Target, a tetratricopeptide repeat protein from an unclassified Nostoc: MSEPSENIIDMFQQAMVLQDAGKFNEAVAYYNNVLAIDPCHVESWINKGLALWRLEYHEAALQSYNSALEFEPRNAIAWMNKGNTLSSLGQQEEALSCYDRALEIDPLMSRAWYNKGDELGRRKRVIEAKACFENAYNLGLSQAQEMIVRCEQILMNEWYG

Starting nanobody (VHH): EVQLVESGGGVVQPGGSLRLSCAASGFTSDNYNEYWYRQAAGIERELIASIGSDGFIYYADSVKGRFTISRDNSENTMYLQMNSLRAEDTGLYYCVKWLPYDEYPYDRSRYQHWGQGTLVTVSS

In silico complex, binder last:
Amino acid sequence: MSEPSENIIDMFQQAMVLQDAGKFNEAVAYYNNVLAIDPCHVESWINKGLALWRLEYHEAALQSYNSALEFEPRNAIAWMNKGNTLSSLGQQEEALSCYDRALEIDPLMSRAWYNKGDELGRRKRVIEAKACFENAYNLGLSQAQEMIVRCEQILMNEWYG
Amino acid sequence: EVQLVESGGGVVQPGGSLRLSCAASGFTSDNYNEYWYRQAAGIERELIASIGSDGFIYYADSVKGRFTISRDNSENTMYLQMNSLRAEDTGLYYCVKWLPYDEYPYDRSRYQHWGQGTLVTVSS
């Protein structure tokens, strides 16, 4: 008598271990095994997408995030990761839209604030970018401090230059 | 073993107040973000309030000014003070704890914890 949830749990855990070890191709194979048994396993779609993104297979990563969002349209992690993938593909306005959706679902998601700020900065919307980085910093993402300083320097140069 | 238990739901008249509690046990960290969701019959769950591990607070527009989220870390308890209640506030209210997603693959089973819900009914 098979217990699919036990098989899924073991395969999912193994996939995450492989992914943490940087073995992204092997992790994808294990996530695919989970999804063959339970195609609604949202965590596997999200993590497969992240592993594919790390392998620079951005279109495949996007498809995986879209599959996750088909089953769970209010998943902030999936929206943020879709935004990151769209940014990598050069689709900047759609990336910003995805970050906004992630932040509507979970406004405490410090990485989404940081990534939105980074996207806005590349588009020269420096005041908005600084505000996003400040949110990320106040939510405990210390890496945002360097970006706040850069934004301040750009704004000072615009004021005096 | 981690556990979230909601309490304080009940029947109340429009304009009335309720205070919901979410008692947490088994948690060994205070890094979790904490949330209140509600679900009316036939509707998707709605995020109504949240408080981050650093104290950052969010309210949905539908409850802003009427609901107040708070936390007592010494009692491992989160609260939702609900004032000026309306019929549309009727629903099952869940508390949720979730670790920030920054450092590892997403794993809902270890990091996102849901209570069983407490029912709030606003009726005249």

The site spans several target helices and their connecting loops, mixing nonpolar residues (M16, I77, L108) with acidic ones (E43, E72, D106) and basic ones (R74, R111). Residues are numbered sequentially along each chain, not by an antibody scheme. All structures and outcomes here are a model's predictions rather than laboratory measurements.

Each design is made from and compared with the reference, the best design so far. The first reference is the starting nanobody, which cannot be placed reliably on the target.

## Design 1: Y35P/S50G/D107I

Y35P/S50G/D107I, one edit in each CDR, lowers predicted affinity. The edits remove an aromatic ring, a small polar side chain and a negative charge, but neither design has a dependable pose to show which matters.

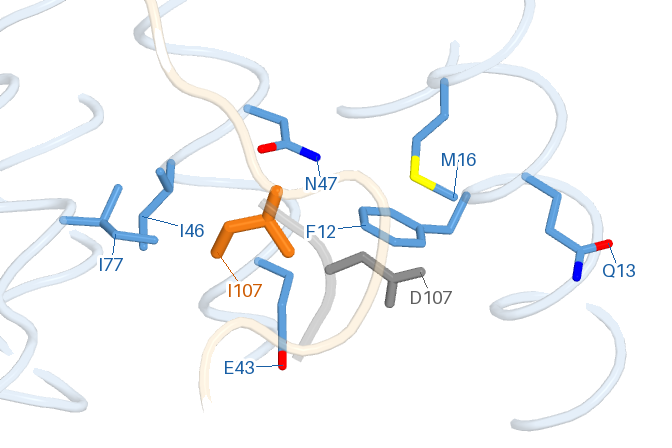
D107I near target F12, M16, E43 and I77, with the old side chain gray, the new one orange and target residues blue. In every panel, a dashed line is a polar contact in that particular model; the description keeps to bonds found in a majority of the models.

## Design 2: D107W

With D107W in CDR3, predicted affinity is lower. A bulky aromatic replaces a small acid, and the placement remains too uncertain to explain the loss.

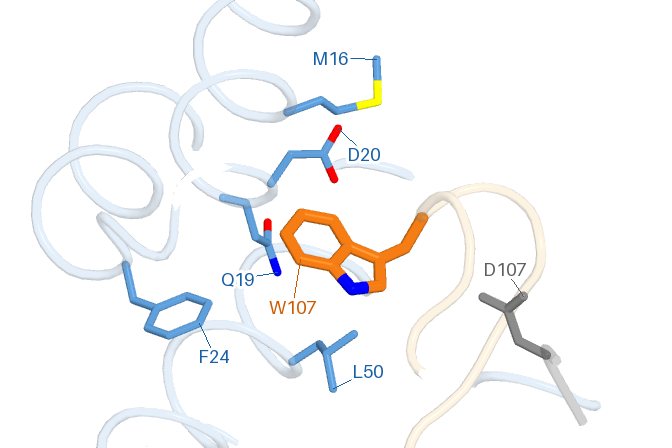
D107W near target M16, Q19, D20 and F24, with the old binder laid onto the new pose.

## Design 3: G52E/Y106F

G52E/Y106F gives lower predicted affinity. CDR2 gains an acid and CDR3 loses a hydroxyl, with no reliable contacts to distinguish their effects.

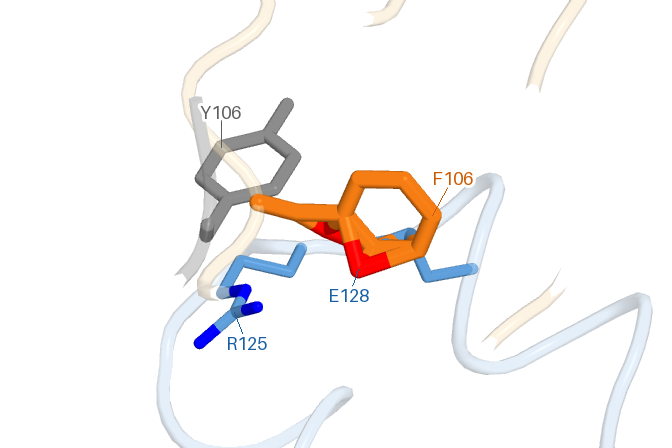
Y106F near target R125 and E128, with the old binder superimposed on the new pose.

## Design 4: R108K

R108K in CDR3 raises predicted affinity and becomes the reference. The nanobody now has a well-defined pose, in which K108 forms a salt bridge with target E72, rests against target E43 and makes a backbone hydrogen bond to it. A positive charge suits this acidic patch, though arginine is also positive, so charge alone does not explain the gain.

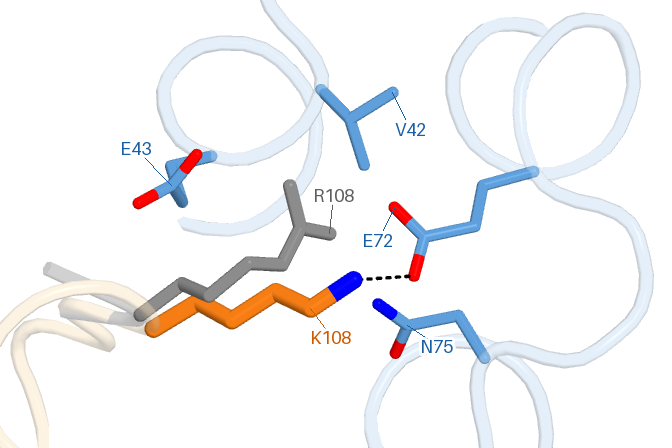
R108K beside target V42, E43, E72 and N75.

## Design 5: D107T

Predicted affinity is lower with D107T. In the reference, binder D107 lies against target M16 and close to the like charge of target E43. Removing that repulsion might seem helpful, yet the pose becomes uncertain, for reasons the contacts do not reveal.

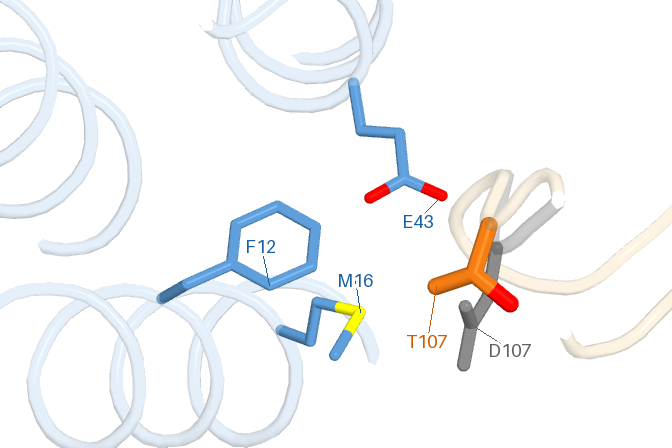
D107T beside target F12, M16 and E43.

## Design 6: D102W

D102W in CDR3 lowers predicted affinity. The aspartate has no consistent target contact, but with tryptophan the nanobody loses its defined placement. The large ring may be hard to accommodate in this loop.

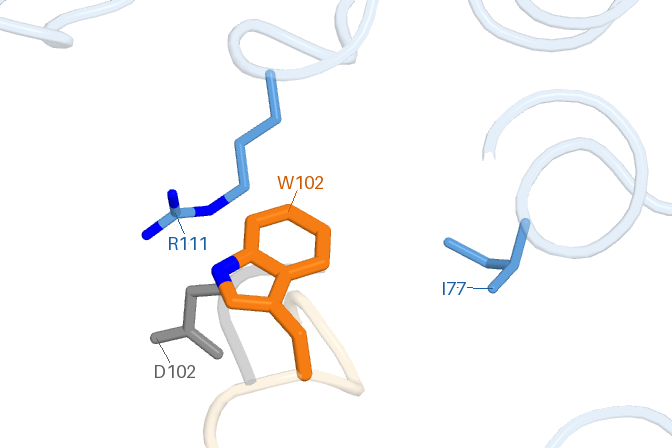
D102W near target I77 and R111, with the variant laid onto the earlier pose.

## Design 7: W98K

With W98K, at the base of CDR3, predicted affinity is higher. Tryptophan only grazes target D106, whereas lysine forms a salt bridge with it, probably making better use of this acidic loop residue. Binder E44 also gains a salt bridge with target R74. The reference now carries W98K/R108K.

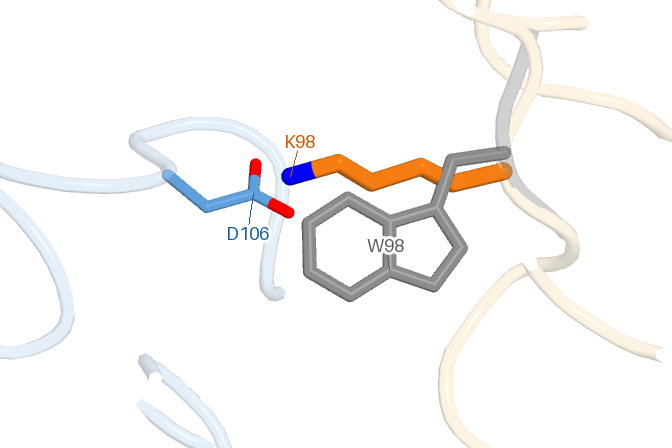
W98K beside target D106.

## Design 8: Y35H

Y35H in CDR1 makes predicted affinity far lower. The tyrosine hydrogen-bonds to target D106 and sits against both it and target L108. Histidine leaves no reliable pose, perhaps because it is too short to do both jobs.

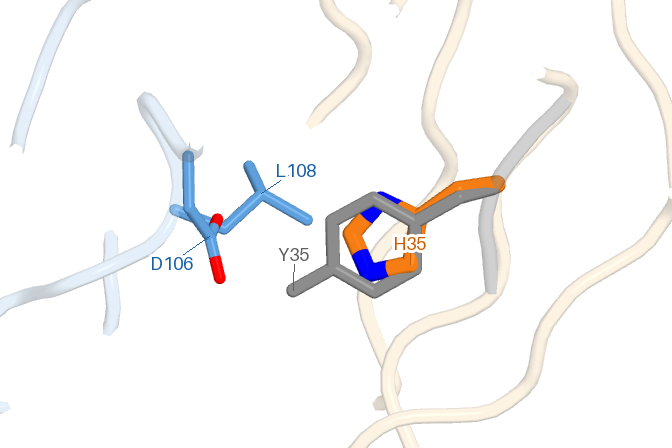
Y35H near target D106 and L108, with the variant laid onto the earlier pose.

## Design 9: D107M

For D107M, predicted affinity is much lower. Methionine looks like a natural neighbor for target M16 and removes the charge beside target E43, but the placement becomes uncertain. Aspartate may serve a role its target contacts do not show, such as shaping CDR3.

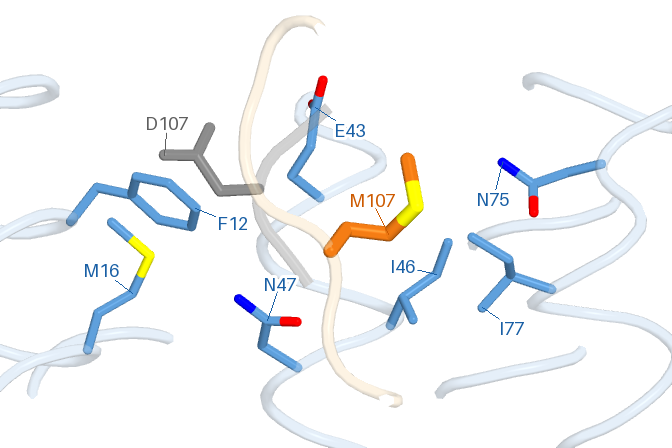
D107M among target F12, M16, E43, I46 and I77.

## Design 10: G52M/Y106L

G52M/Y106L lowers predicted affinity sharply, and the pose is no longer dependable. In the reference, binder G52 brushes target L108, while binder Y106 lies against target E43, I46 and I77 and makes a backbone hydrogen bond to target N47. Crowding by methionine, loss of the ring, or both could be responsible.

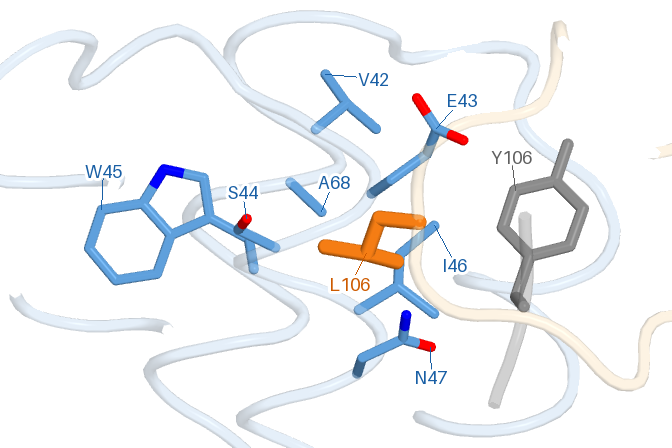
Y106L near target E43, I46 and N47, with the variant laid onto the earlier pose.

## Design 11: D54G/Y101L/P105R

With D54G/Y101L/P105R, predicted affinity is far lower. Binder D54 in CDR2 normally hydrogen-bonds to the backbone of target G140. In CDR3, Y101 contacts target I77 and M80 and hydrogen-bonds to target N81, while P105 rests on target M16, Q19 and D20. The variant cannot be placed reliably, and the loss cannot be assigned to one edit.

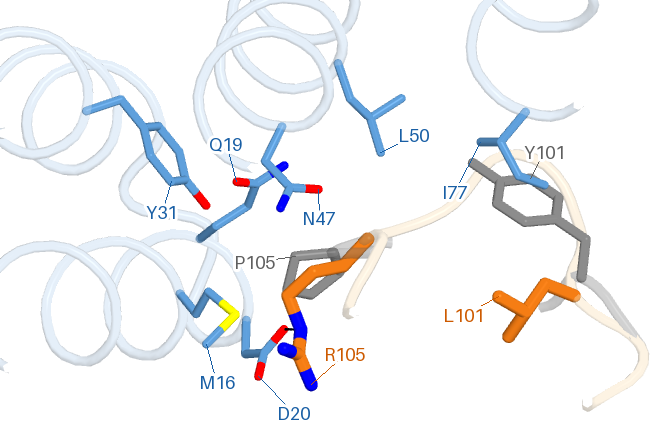
P105R and Y101L near target M16, Q19, D20 and I77.

## Design 12: P105G

P105G gives lower predicted affinity. Where proline sits against target M16, Q19 and D20, glycine only skims the surface, and binder D54 also loses its bond to target G140. Binder E103 gains contacts with target M80, N84 and R111, but these apparently do not offset the lost packing or added flexibility.

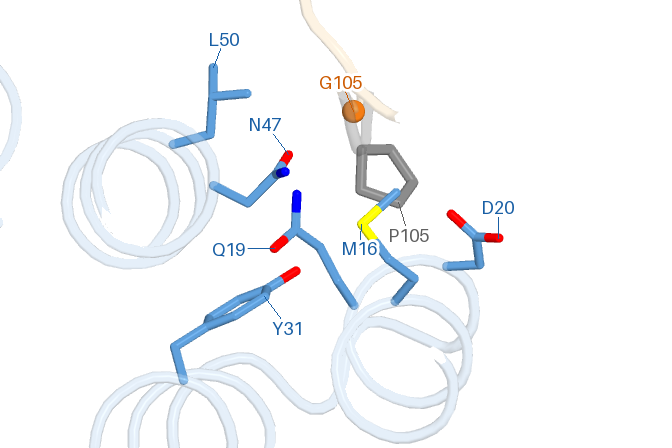
P105G near target M16, Q19, D20, N47 and L50.

## Design 13: Y106N

Y106N leaves predicted affinity much lower and the pose uncertain. Changed alone, this position shows its importance: small, polar asparagine probably cannot replace the broad ring lying across target E43, I46 and I77.

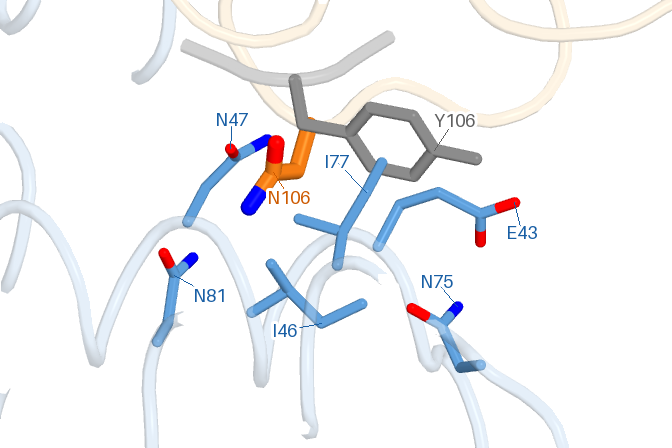
Y106N among target E43, I46, N47 and I77.

## Design 14: D107T

D107T, now in the presence of W98K, lowers predicted affinity. This time the pose is defined, with threonine touching target F12 and M16 and no like charge facing target E43. The contacts look more comfortable, so they do not explain the result.

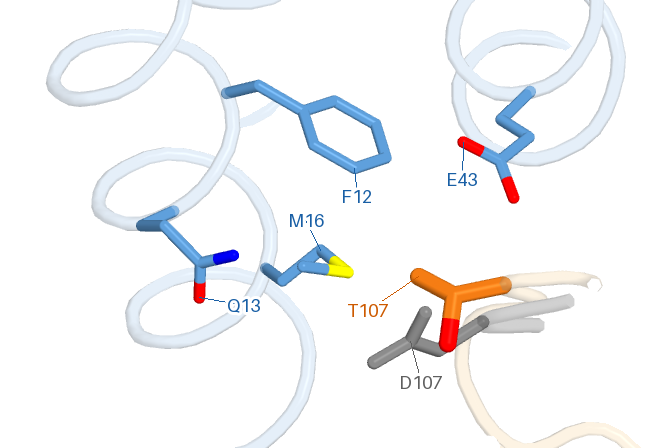
D107T beside target F12, Q13, M16 and E43.

## Design 15: P105I

With P105I, predicted affinity is about unchanged, and the reference keeps proline. Isoleucine retains contact with target M16 and Q19 but not D20. Binder Y101 adds packing against target N81, and binder E103 against target M80 and R111. Set beside glycine, this suggests that nonpolar bulk matters more than proline's ring.

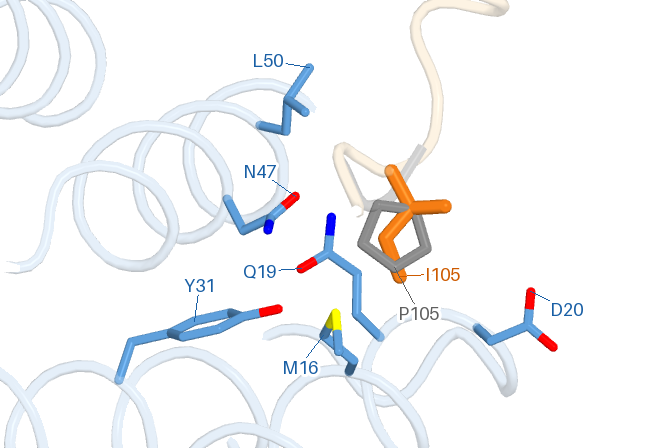
P105I near target M16, Q19 and D20.

## Design 16: D54S/Q112E

D54S/Q112E raises predicted affinity, and both edits join the reference. The hydrogen bond from binder position 54 moves from the backbone of target G140 to that of target N138. Position 112 in CDR3 has no lasting target contact before or after. Serine makes the visible change, but neither edit is tested alone.

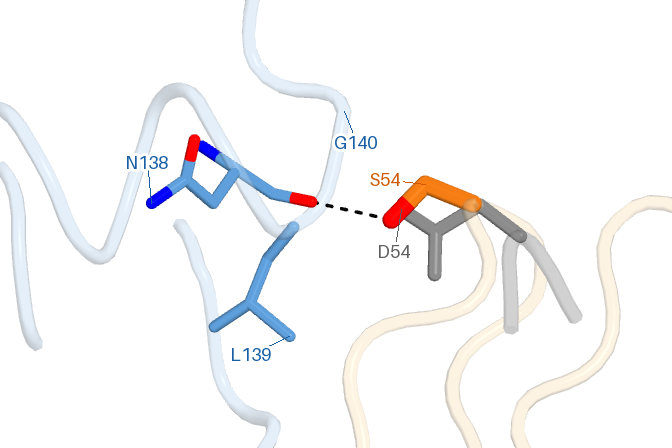
D54S beside target N138, L139 and G140.

## Design 17: E34V

E34V in CDR1 leaves predicted affinity essentially level and is not kept. Either side chain only brushes target L108. Binder E103 gains contacts with target R54, N84 and R111 while binder K98 loses its salt bridge to target D106, changes that may cancel out.

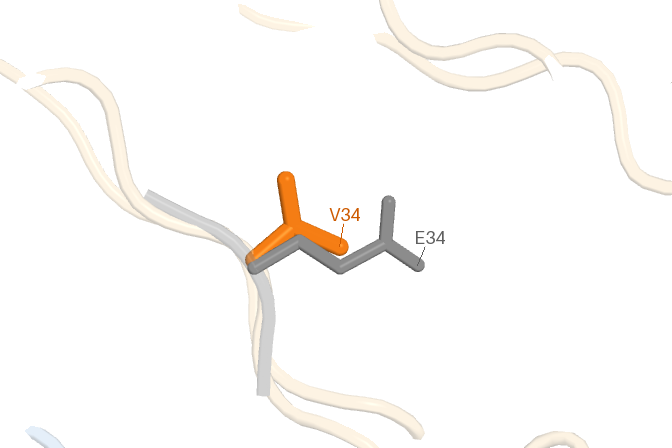
E34V, with no target residue close enough to be drawn.

## Design 18: S54R/Y58H/K108R

With S54R/Y58H/K108R, predicted affinity is higher, and all three edits are kept. Binder R54 hydrogen-bonds to the backbone of target Y137 instead of N138 and leans on target G140. H58 in CDR2 touches target P107, as tyrosine does. Binder R108 keeps the salt bridge to target E72 and the backbone hydrogen bond to target E43, without lysine's packing there.

Elsewhere, binder F56 gains contact with target N135, and binder E103 gains hydrogen bonds to target R54 and N84. No single edit can be credited, so this does not show that arginine is better than lysine at binder position 108.

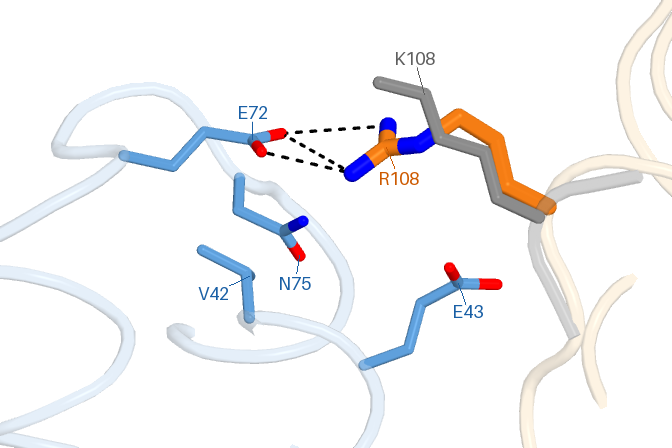
K108R beside target V42, E43, E72 and N75.

## Overall result

Design 18 is the best overall: EVQLVESGGGVVQPGGSLRLSCAASGFTSDNYNEYWYRQAAGIERELIASIGSRGFIHYADSVKGRFTISRDNSENTMYLQMNSLRAEDTGLYYCVKKLPYDEYPYDRSRYEHWGQGTLVTVSS

It differs from the start by D54R/Y58H/W98K/Q112E and has far higher predicted affinity, with a confidently modelled interface.

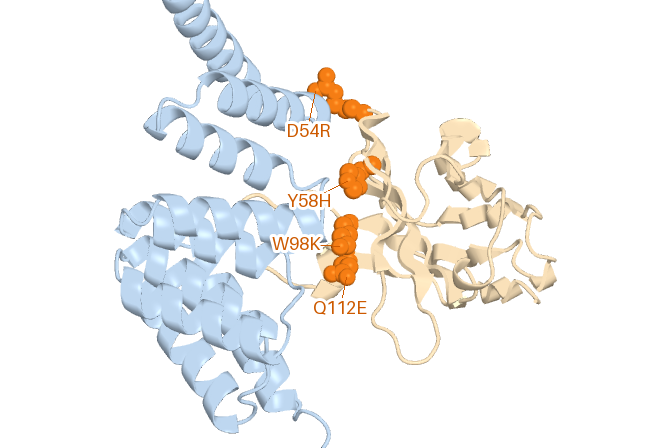
The final complex, with the target pale blue, the binder pale orange and side chains that differ from the start as orange spheres.

## What this target wants

The predictions favor a binder whose CDR3 lays rings and nonpolar bulk against the helices: Y106 on target E43 and I77, Y101 on target I77 and M80, and proline or isoleucine at 105 on target M16. They also favor positive charges facing the acidic loops, with lysine at binder position 98 for target D106 and lysine or arginine at 108 for target E72. In the final model, binder D102 pairs with target R111, and binder E103 hydrogen-bonds to target N84 and N115.

Outside CDR3, binder Y35 supplies both a ring and a hydrogen bond at the target's D106 loop, with binder N33, S50 and F56 gathered around target L108. Binder position 54 reaches the target backbone from Y137 to G140 with several different polar side chains.

The predictions argue against shrinking binder Y35 or Y106, putting glycine at 105 or putting tryptophan at 102. They also favor keeping binder D107 despite its acidic neighbor, since every design that replaces it has lower predicted affinity.